The target is the C-type lectin lectoxin-Lio2 from Erythrolamprus poecilogyrus.

Target sequence: DPQCLPGWSSSDGYCYKVFKEYKRWDDAEMFCRQEVEGGHLVSIHSKTEAKFLARLVFRKFILLNVWIGLSSPGKHGIWRWSDGSSFYYTSWAFGEPNNFLWNEYCVGLMSITGHRKWSDQNCRSKRYFICKAQPQSEGSTW

Starting minibinder sequence: SEEEEEIRRMLRVVREEMRQMWRFFNWLLRQPNPDPEDLGDARRALYIVRRAIQRTNFPDEDYRDLMAAYDELSALFDRIERAAAQ

Co-folded model of the target and the binder:
């Protein structure tokens, strides 16, 4: 009963993959959408999901922050997941979000927290990223 | 060359990481009762950055500058741990 594409990791009904390609936030989101049907930068809805992702990133020895699917479109301070899912779980790192310069409207996993906690960052920064998708359970809905 | 480009990229990466660590450590120093998880994160970050500096074939001048910055971060962390221990 194959559920995820080769190279993707399965957890709790979803498929995930870390891409070690440096991309700005918007480019990373577009990459995820093109890489797999229904793909997006990862959304995070529980501590269990956050721990799974941190472990996945740890295996890759990634030093810098990693993009996730959280942003504040229009710079209004309203955070939204790129996949449209509800925003209620948070894991902001020490003193975050920090919009002091008003140029940090995208969110990454902070490497110095072991990629468990979040920091708002400049969307133009190039970072590795994580895509999330639903399982490819069958070739058609029928 | 590809090797030289990778070394330059690692230089930028390590510098950015240490700047983030500096902000984090200064915030930690100001916490009257820092969370043990945060202290563990700080210690882990020092280990990882030192490994990155030592395993990358940086030119001598860059290596010395990075290790000097690392030593400052390490000293700051020692202050944080002493303050937390009272």
């Amino acid at each position: 009963d194959p559920q995820c594409l080769p190279g993707w990791s399965s957890s709790d009904g979803y498929c995930y993959k870390v891409f070690k390609e440096y991309k700005r936030w918007d480019d990373a989101e577009m990459f995820c959408r093109q890489e797999v049907e229904g793909g997006h930068l990862v959304s995070i809805h529980s501590k269990t999901e956050a721990k799974f992702l941190a472990r996945l990133v740890f295996r890759k020895f990634i030093l810098l922050n990693v993009w996730i699917g959280l942003s504040s479109p229009g710079k209004h301070g309203i955070w939204r997941w790129s996949d449209g899912s509800s925003f209620y779980y948070t894991s902001w790192a020490f003193g975050e979000p920090n919009n002091f310069l008003w140029n940090e409207y995208c969110v990454g996993l902070m490497s110095i927290t072991g990629h468990r906690k979040w920091s708002d960052q400049n969307c133009r920064s190039k970072r590795y990223f994580i895509c999330k998708a639903q399982p490819q359970s069958e070739g058609s809905t029928w | 060359s590809e090797e030289e480009e990778e070394i330059r990229r690692m230089l930028r990466v390590v510098r950015e990481e240490m700047r983030q660590m500096w902000r984090f450590f200064n915030w930690l120093l100001r916490q009257p009762n820092p969370d043990p998880e945060d202290l563990g994160d700080a210690r882990r970050a020092l280990y990882i950055v030192r490994r990155a500096i030592q395993r990358t074939n940086f030119p001598d001048e860059d290596y010395r500058d990075l290790m000097a910055a690392y030593d400052e971060l390490s000293a700051l962390f020692d202050r944080i741990e002493r303050a937390a221990a009272q």

Nothing here comes from a binding experiment: every structure and outcome is a prediction.

Round 1 makes the binder edits Q20E, F24W and I48V, and the result underperforms in silico. In the parent sequence, F24 on helix 1 rests against the target's F94 and I112, while Q20 and helix 2's I48 only graze the target. The variant has no reliable docked position, so the loss cannot be traced to one edit.

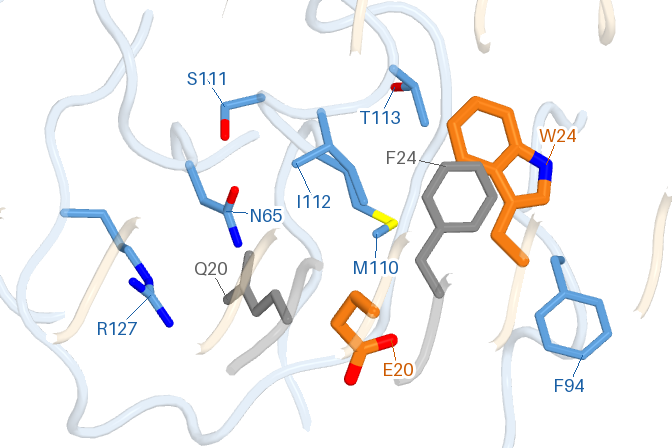
F24W and Q20E near the target's N65, F94 and I112, with old side chains gray, new ones orange and target residues blue. In every panel, a dashed line is a polar contact in that particular model; only those that persist from model to model count as bonds in the text.

Round 2 tries Q20V, a predicted loss. Glutamine sits just within reach of the target's N65, I112 and R127, and with valine no convincing complex forms. The position may need a longer or more polar side chain.

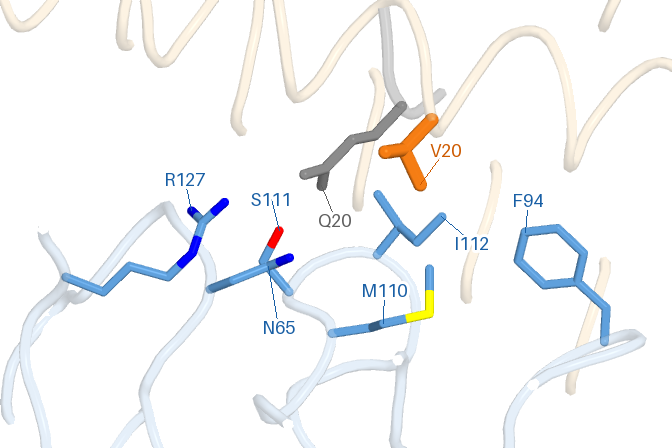
Q20V beside the target's N65, I112 and R127.

Round 3 combines R9E, V13I and I80V, and predicted binding is about unchanged. R9 hydrogen-bonds to the target's Y22, whereas E9 lies against the target's K126. As the binder shifts, position 13 keeps L64 as a target partner and trades L63 for Y22 and K126. The binder's Q20 reaches the target's M110, but E37 loses its salt bridge to the target's K117. Position 80, on helix 3, has no lasting contact either way. These exchanges may cancel out, and the parent sequence stays.

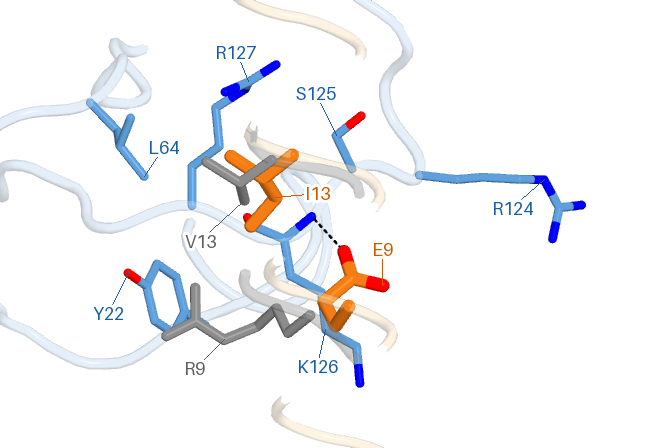
V13I and R9E near the target's Y22, L64 and K126, with the old binder laid onto the new pose.

With E16K, R44Y and A52V in round 4, the modelled interface deteriorates. E16 touches the target's L64 and pairs with its R127, while R44 and A52 on helix 2 contribute little contact. A lysine facing that arginine could be repelled, though with three edits and no dependable structure this remains a guess.

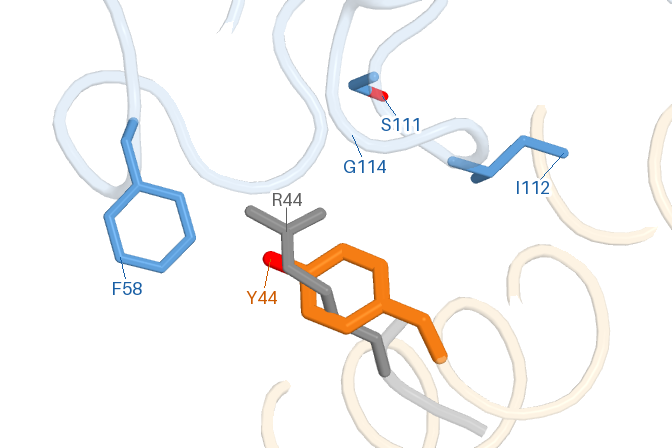
R44Y with the target's F58, S111, I112 and G114.

Round 5 takes F24W alone, and it is predicted to bind more weakly. The binder no longer settles into a clear position. In this sequence, the larger ring apparently cannot stand in for phenylalanine on the target's F94 and I112.

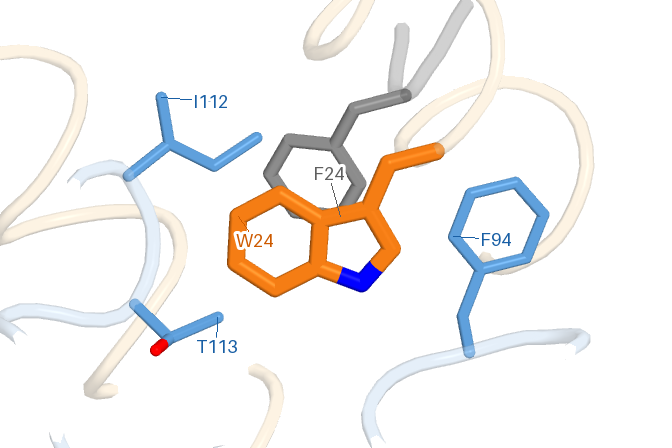
F24W beside the target's F94, I112 and T113.

Round 6 brings V14M, E16W and E37L, which together underperform in silico. V14 only brushes the target's L63, but E16 forms a salt bridge with the target's R127, and E37 with its R116 and K117. Removing both acids may be why no trustworthy complex emerges.

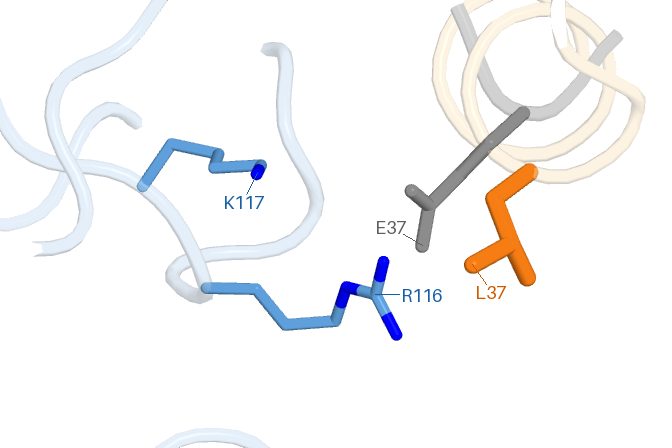
E37L near the target's R116 and K117.

In round 7, Q20E by itself gives a predicted loss. Glutamine's light contacts give way to an uncertain placement. One possibility is that a further acid beside the binder's E16 and E17 concentrates too much negative charge on this face of helix 1.

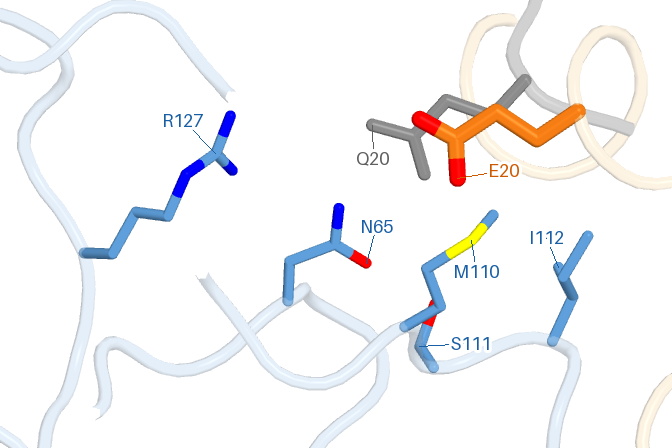
Q20E among the target's N65, M110, I112 and R127.

Round 8 makes E37D, and the modelled interface deteriorates. Aspartate keeps the charge but is one carbon shorter, so it may struggle to reach the target's R116 and K117 from helix 2. The variant docks too uncertainly to confirm this.

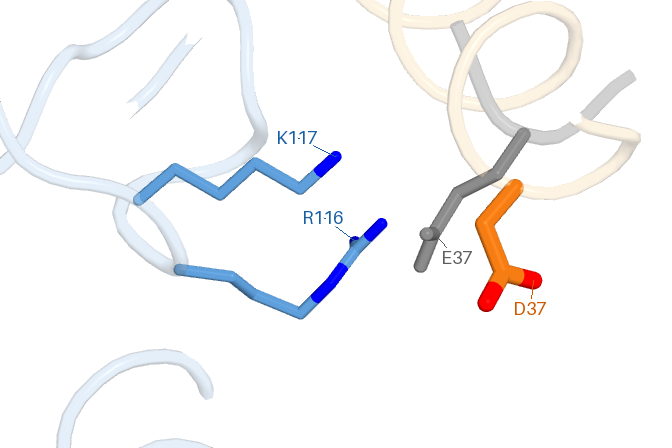
E37D with the target's R116 and K117.

Round 9 makes E17Y, and the predicted gain is large. On helix 1, glutamate lies against the target's L63 and I112 and hydrogen-bonds to its S111. Tyrosine gives up that bond and packs against all three. An aromatic ring probably suits this largely hydrophobic patch better than a charge, which is costly to shield from water. Elsewhere, Q20 picks up the target's M110, and A45 leaves the target's I112. This variant becomes the parent sequence.

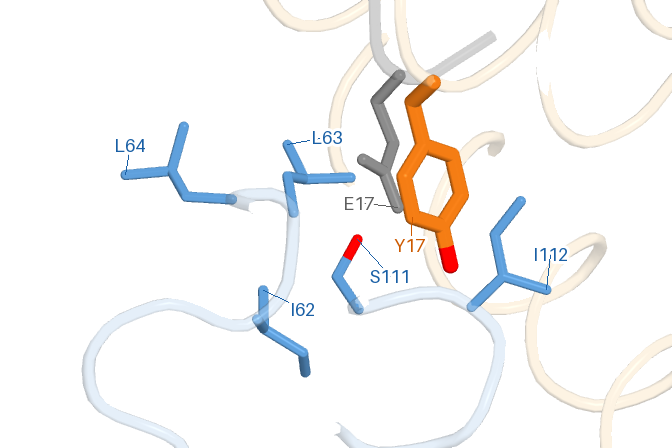
E17Y beside the target's L63, S111 and I112.

Round 10, with E16M, D38Q and R44E, is predicted to bind far more weakly. The salt bridges from E16 to the target's R127 and from D38 to its K117 both disappear. The binder shifts, taking Q20 off the target's M110 and I48 off its L63. R44E does remove a positive charge near the target's R116, but any relief seems outweighed.

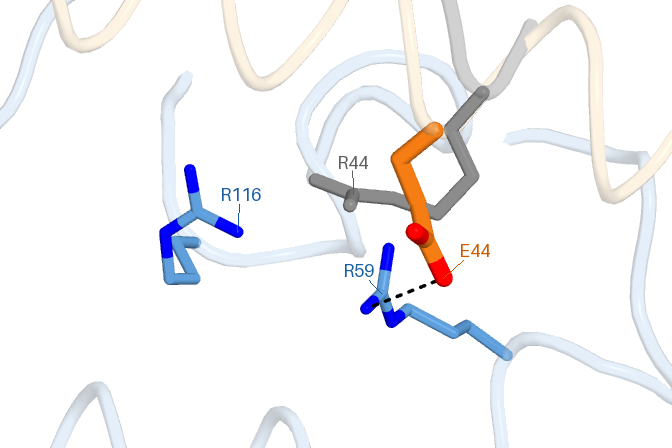
R44E near the target's R59 and R116.

Round 11 combines V13I, Q20E and F24W, and outperforms the parent sequence in silico. I13 keeps valine's contacts with the target's L63 and L64. E20 retains the hydrogen bond to the target's N65 and the contact with M110, and adds I112. W24 still covers the target's F94 and I112, but also reaches its T113 and hydrogen-bonds to the backbone of its A93, using a ring NH that phenylalanine lacks.

Nearby, W27 gains a hydrogen bond to the target's F94 backbone. A45 returns to the target's I112, E37 switches from the target's K117 to its K47, and I48 leaves the target's L63. All three edits are carried forward, with none singled out for credit. Since Q20E and F24W each hurt the starting design, context seems to matter: Y17, perhaps helped by I13, may seat the helix so that they fit.

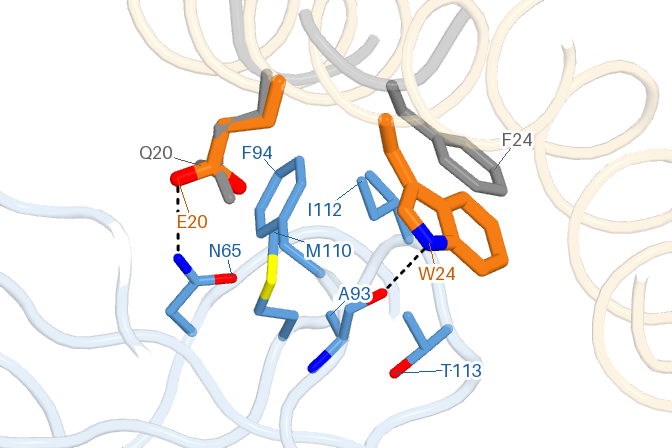
F24W and Q20E with the target's N65, A93, F94, M110, I112 and T113.

E3D, Y17D and W24Y follow in round 12, for a large predicted loss. E3 has no regular partner on the target, whereas Y17 and W24 are central to the interface. No credible complex is found. Putting a charge back by the target's L63 and I112 and shrinking the ring at 24 are both plausible causes.

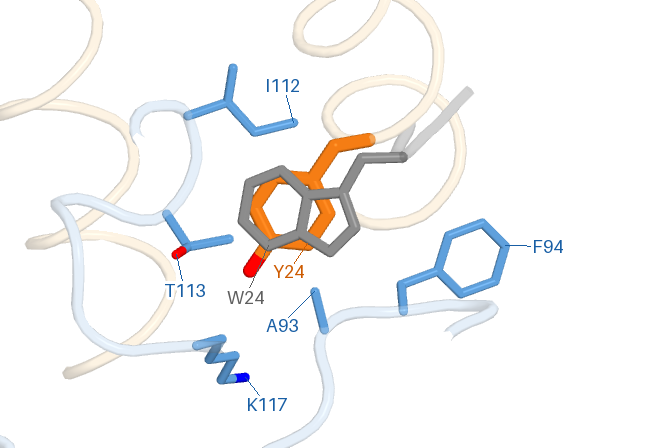
W24Y near the target's A93, F94, I112 and T113.

Round 13 tries W24H, and the modelled interface deteriorates sharply. Of tryptophan's target partners, histidine keeps only I112. E20 also loses the target's M110, and W27 its backbone hydrogen bond. The broad indole ring appears to support its neighbours as well as making its own contacts.

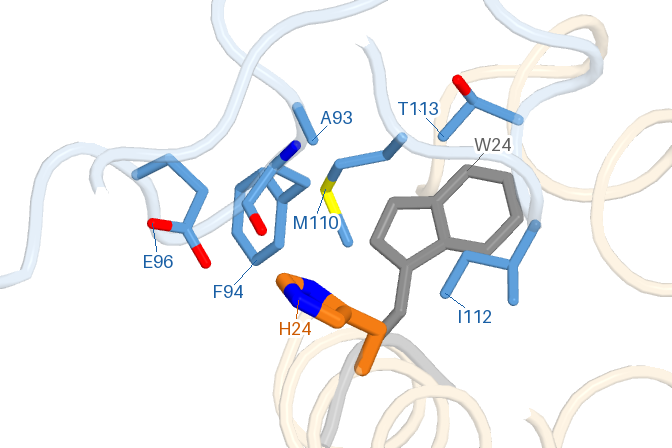
W24H beside the target's A93, F94, M110 and I112.

In round 14, D38T underperforms in silico by a wide margin. D38 pairs with the target's K117, and with neutral threonine the binder's placement becomes unreliable. That salt bridge may matter especially now that E37 no longer shares the lysine.

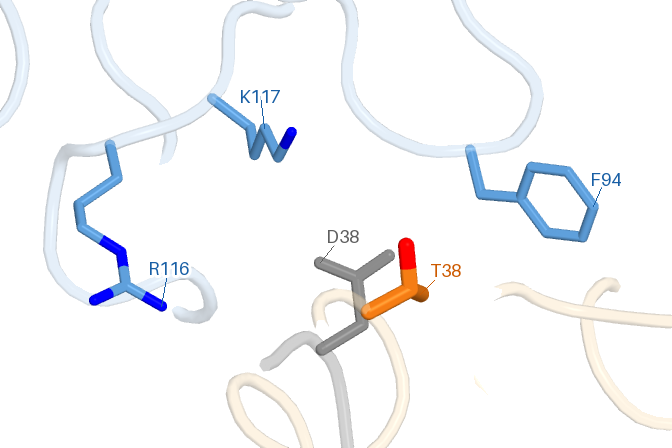
D38T with the target's F94, R116 and K117.

Round 15 makes D35E, which leaves the prediction essentially level. In this binder loop, aspartate only skims the target's K117, while the longer glutamate forms a salt bridge with it. The bridge may add little because D38 already engages that lysine. The edit is not kept.

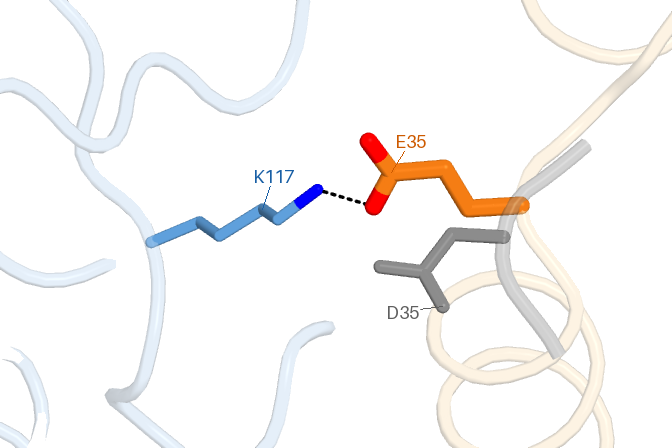
D35E next to the target's K117.

Round 16 applies Y17E, and the design is predicted to bind much more weakly. The ring that covers the target's L63, S111 and I112 is gone, and no clear binding mode remains. This mirrors round 9 and recreates the binder's E16, E17 and E20 cluster from round 7, supporting the idea that the later edits depend on tyrosine.

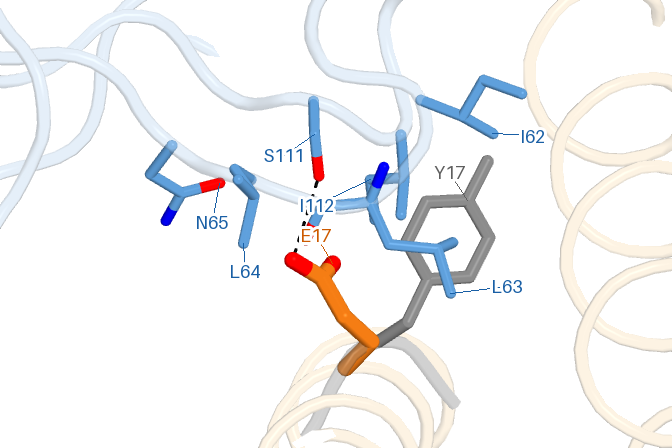
Y17E among the target's L63, S111 and I112.

Round 17 makes A45L, a large predicted loss. Alanine on helix 2 fits against the target's I112. Leucine probably needs more room than is available, although the variant gives no firm structure in which to check for a clash.

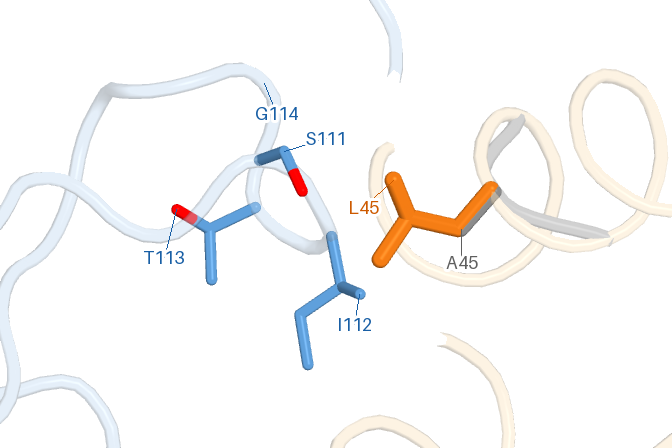
A45L near the target's S111, I112, T113 and G114, with the variant laid onto the earlier design's pose.

The best design is the one from round 11. It carries V13I, E17Y, Q20E and F24W, has a confidently modelled interface, and is predicted to bind far more tightly than the start.

Final sequence: SEEEEEIRRMLRIVREYMREMWRWFNWLLRQPNPDPEDLGDARRALYIVRRAIQRTNFPDEDYRDLMAAYDELSALFDRIERAAAQ

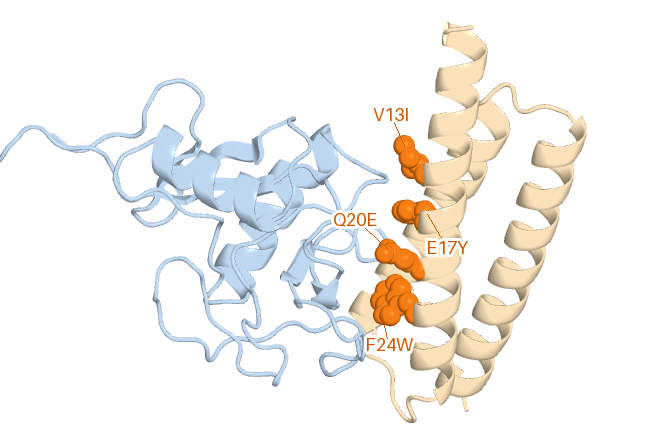
The whole final complex, with the target pale blue, the binder pale orange and side chains that differ from the start as orange spheres.

For this target, the predictions favor a binder whose first helix covers the loop residues L63, L64, F94 and I112 with hydrophobic and aromatic side chains. Tyrosine at binder position 17 has the clearest support. With it in place, they favor tryptophan at 24, which, like W27, combines packing with a hydrogen bond to the target's backbone. The binder's I13, M21 and I48 extend the nonpolar surface, and E20 supplies a polar partner for the target's N65, though the benefit of I13 and E20 is seen only as part of a group.

Around that core, the predictions favor acids facing the target's basic residues: E16 for R127, E37 for K47, D38 for K117 and D41 for R116. They argue against an acid at 17, histidine at 24, a bulky side chain at 45 and removing the charge at 38. On the starting design they also disfavor valine at 20, a shorter acid at 37, and adding E20 or W24 while position 17 is still glutamate.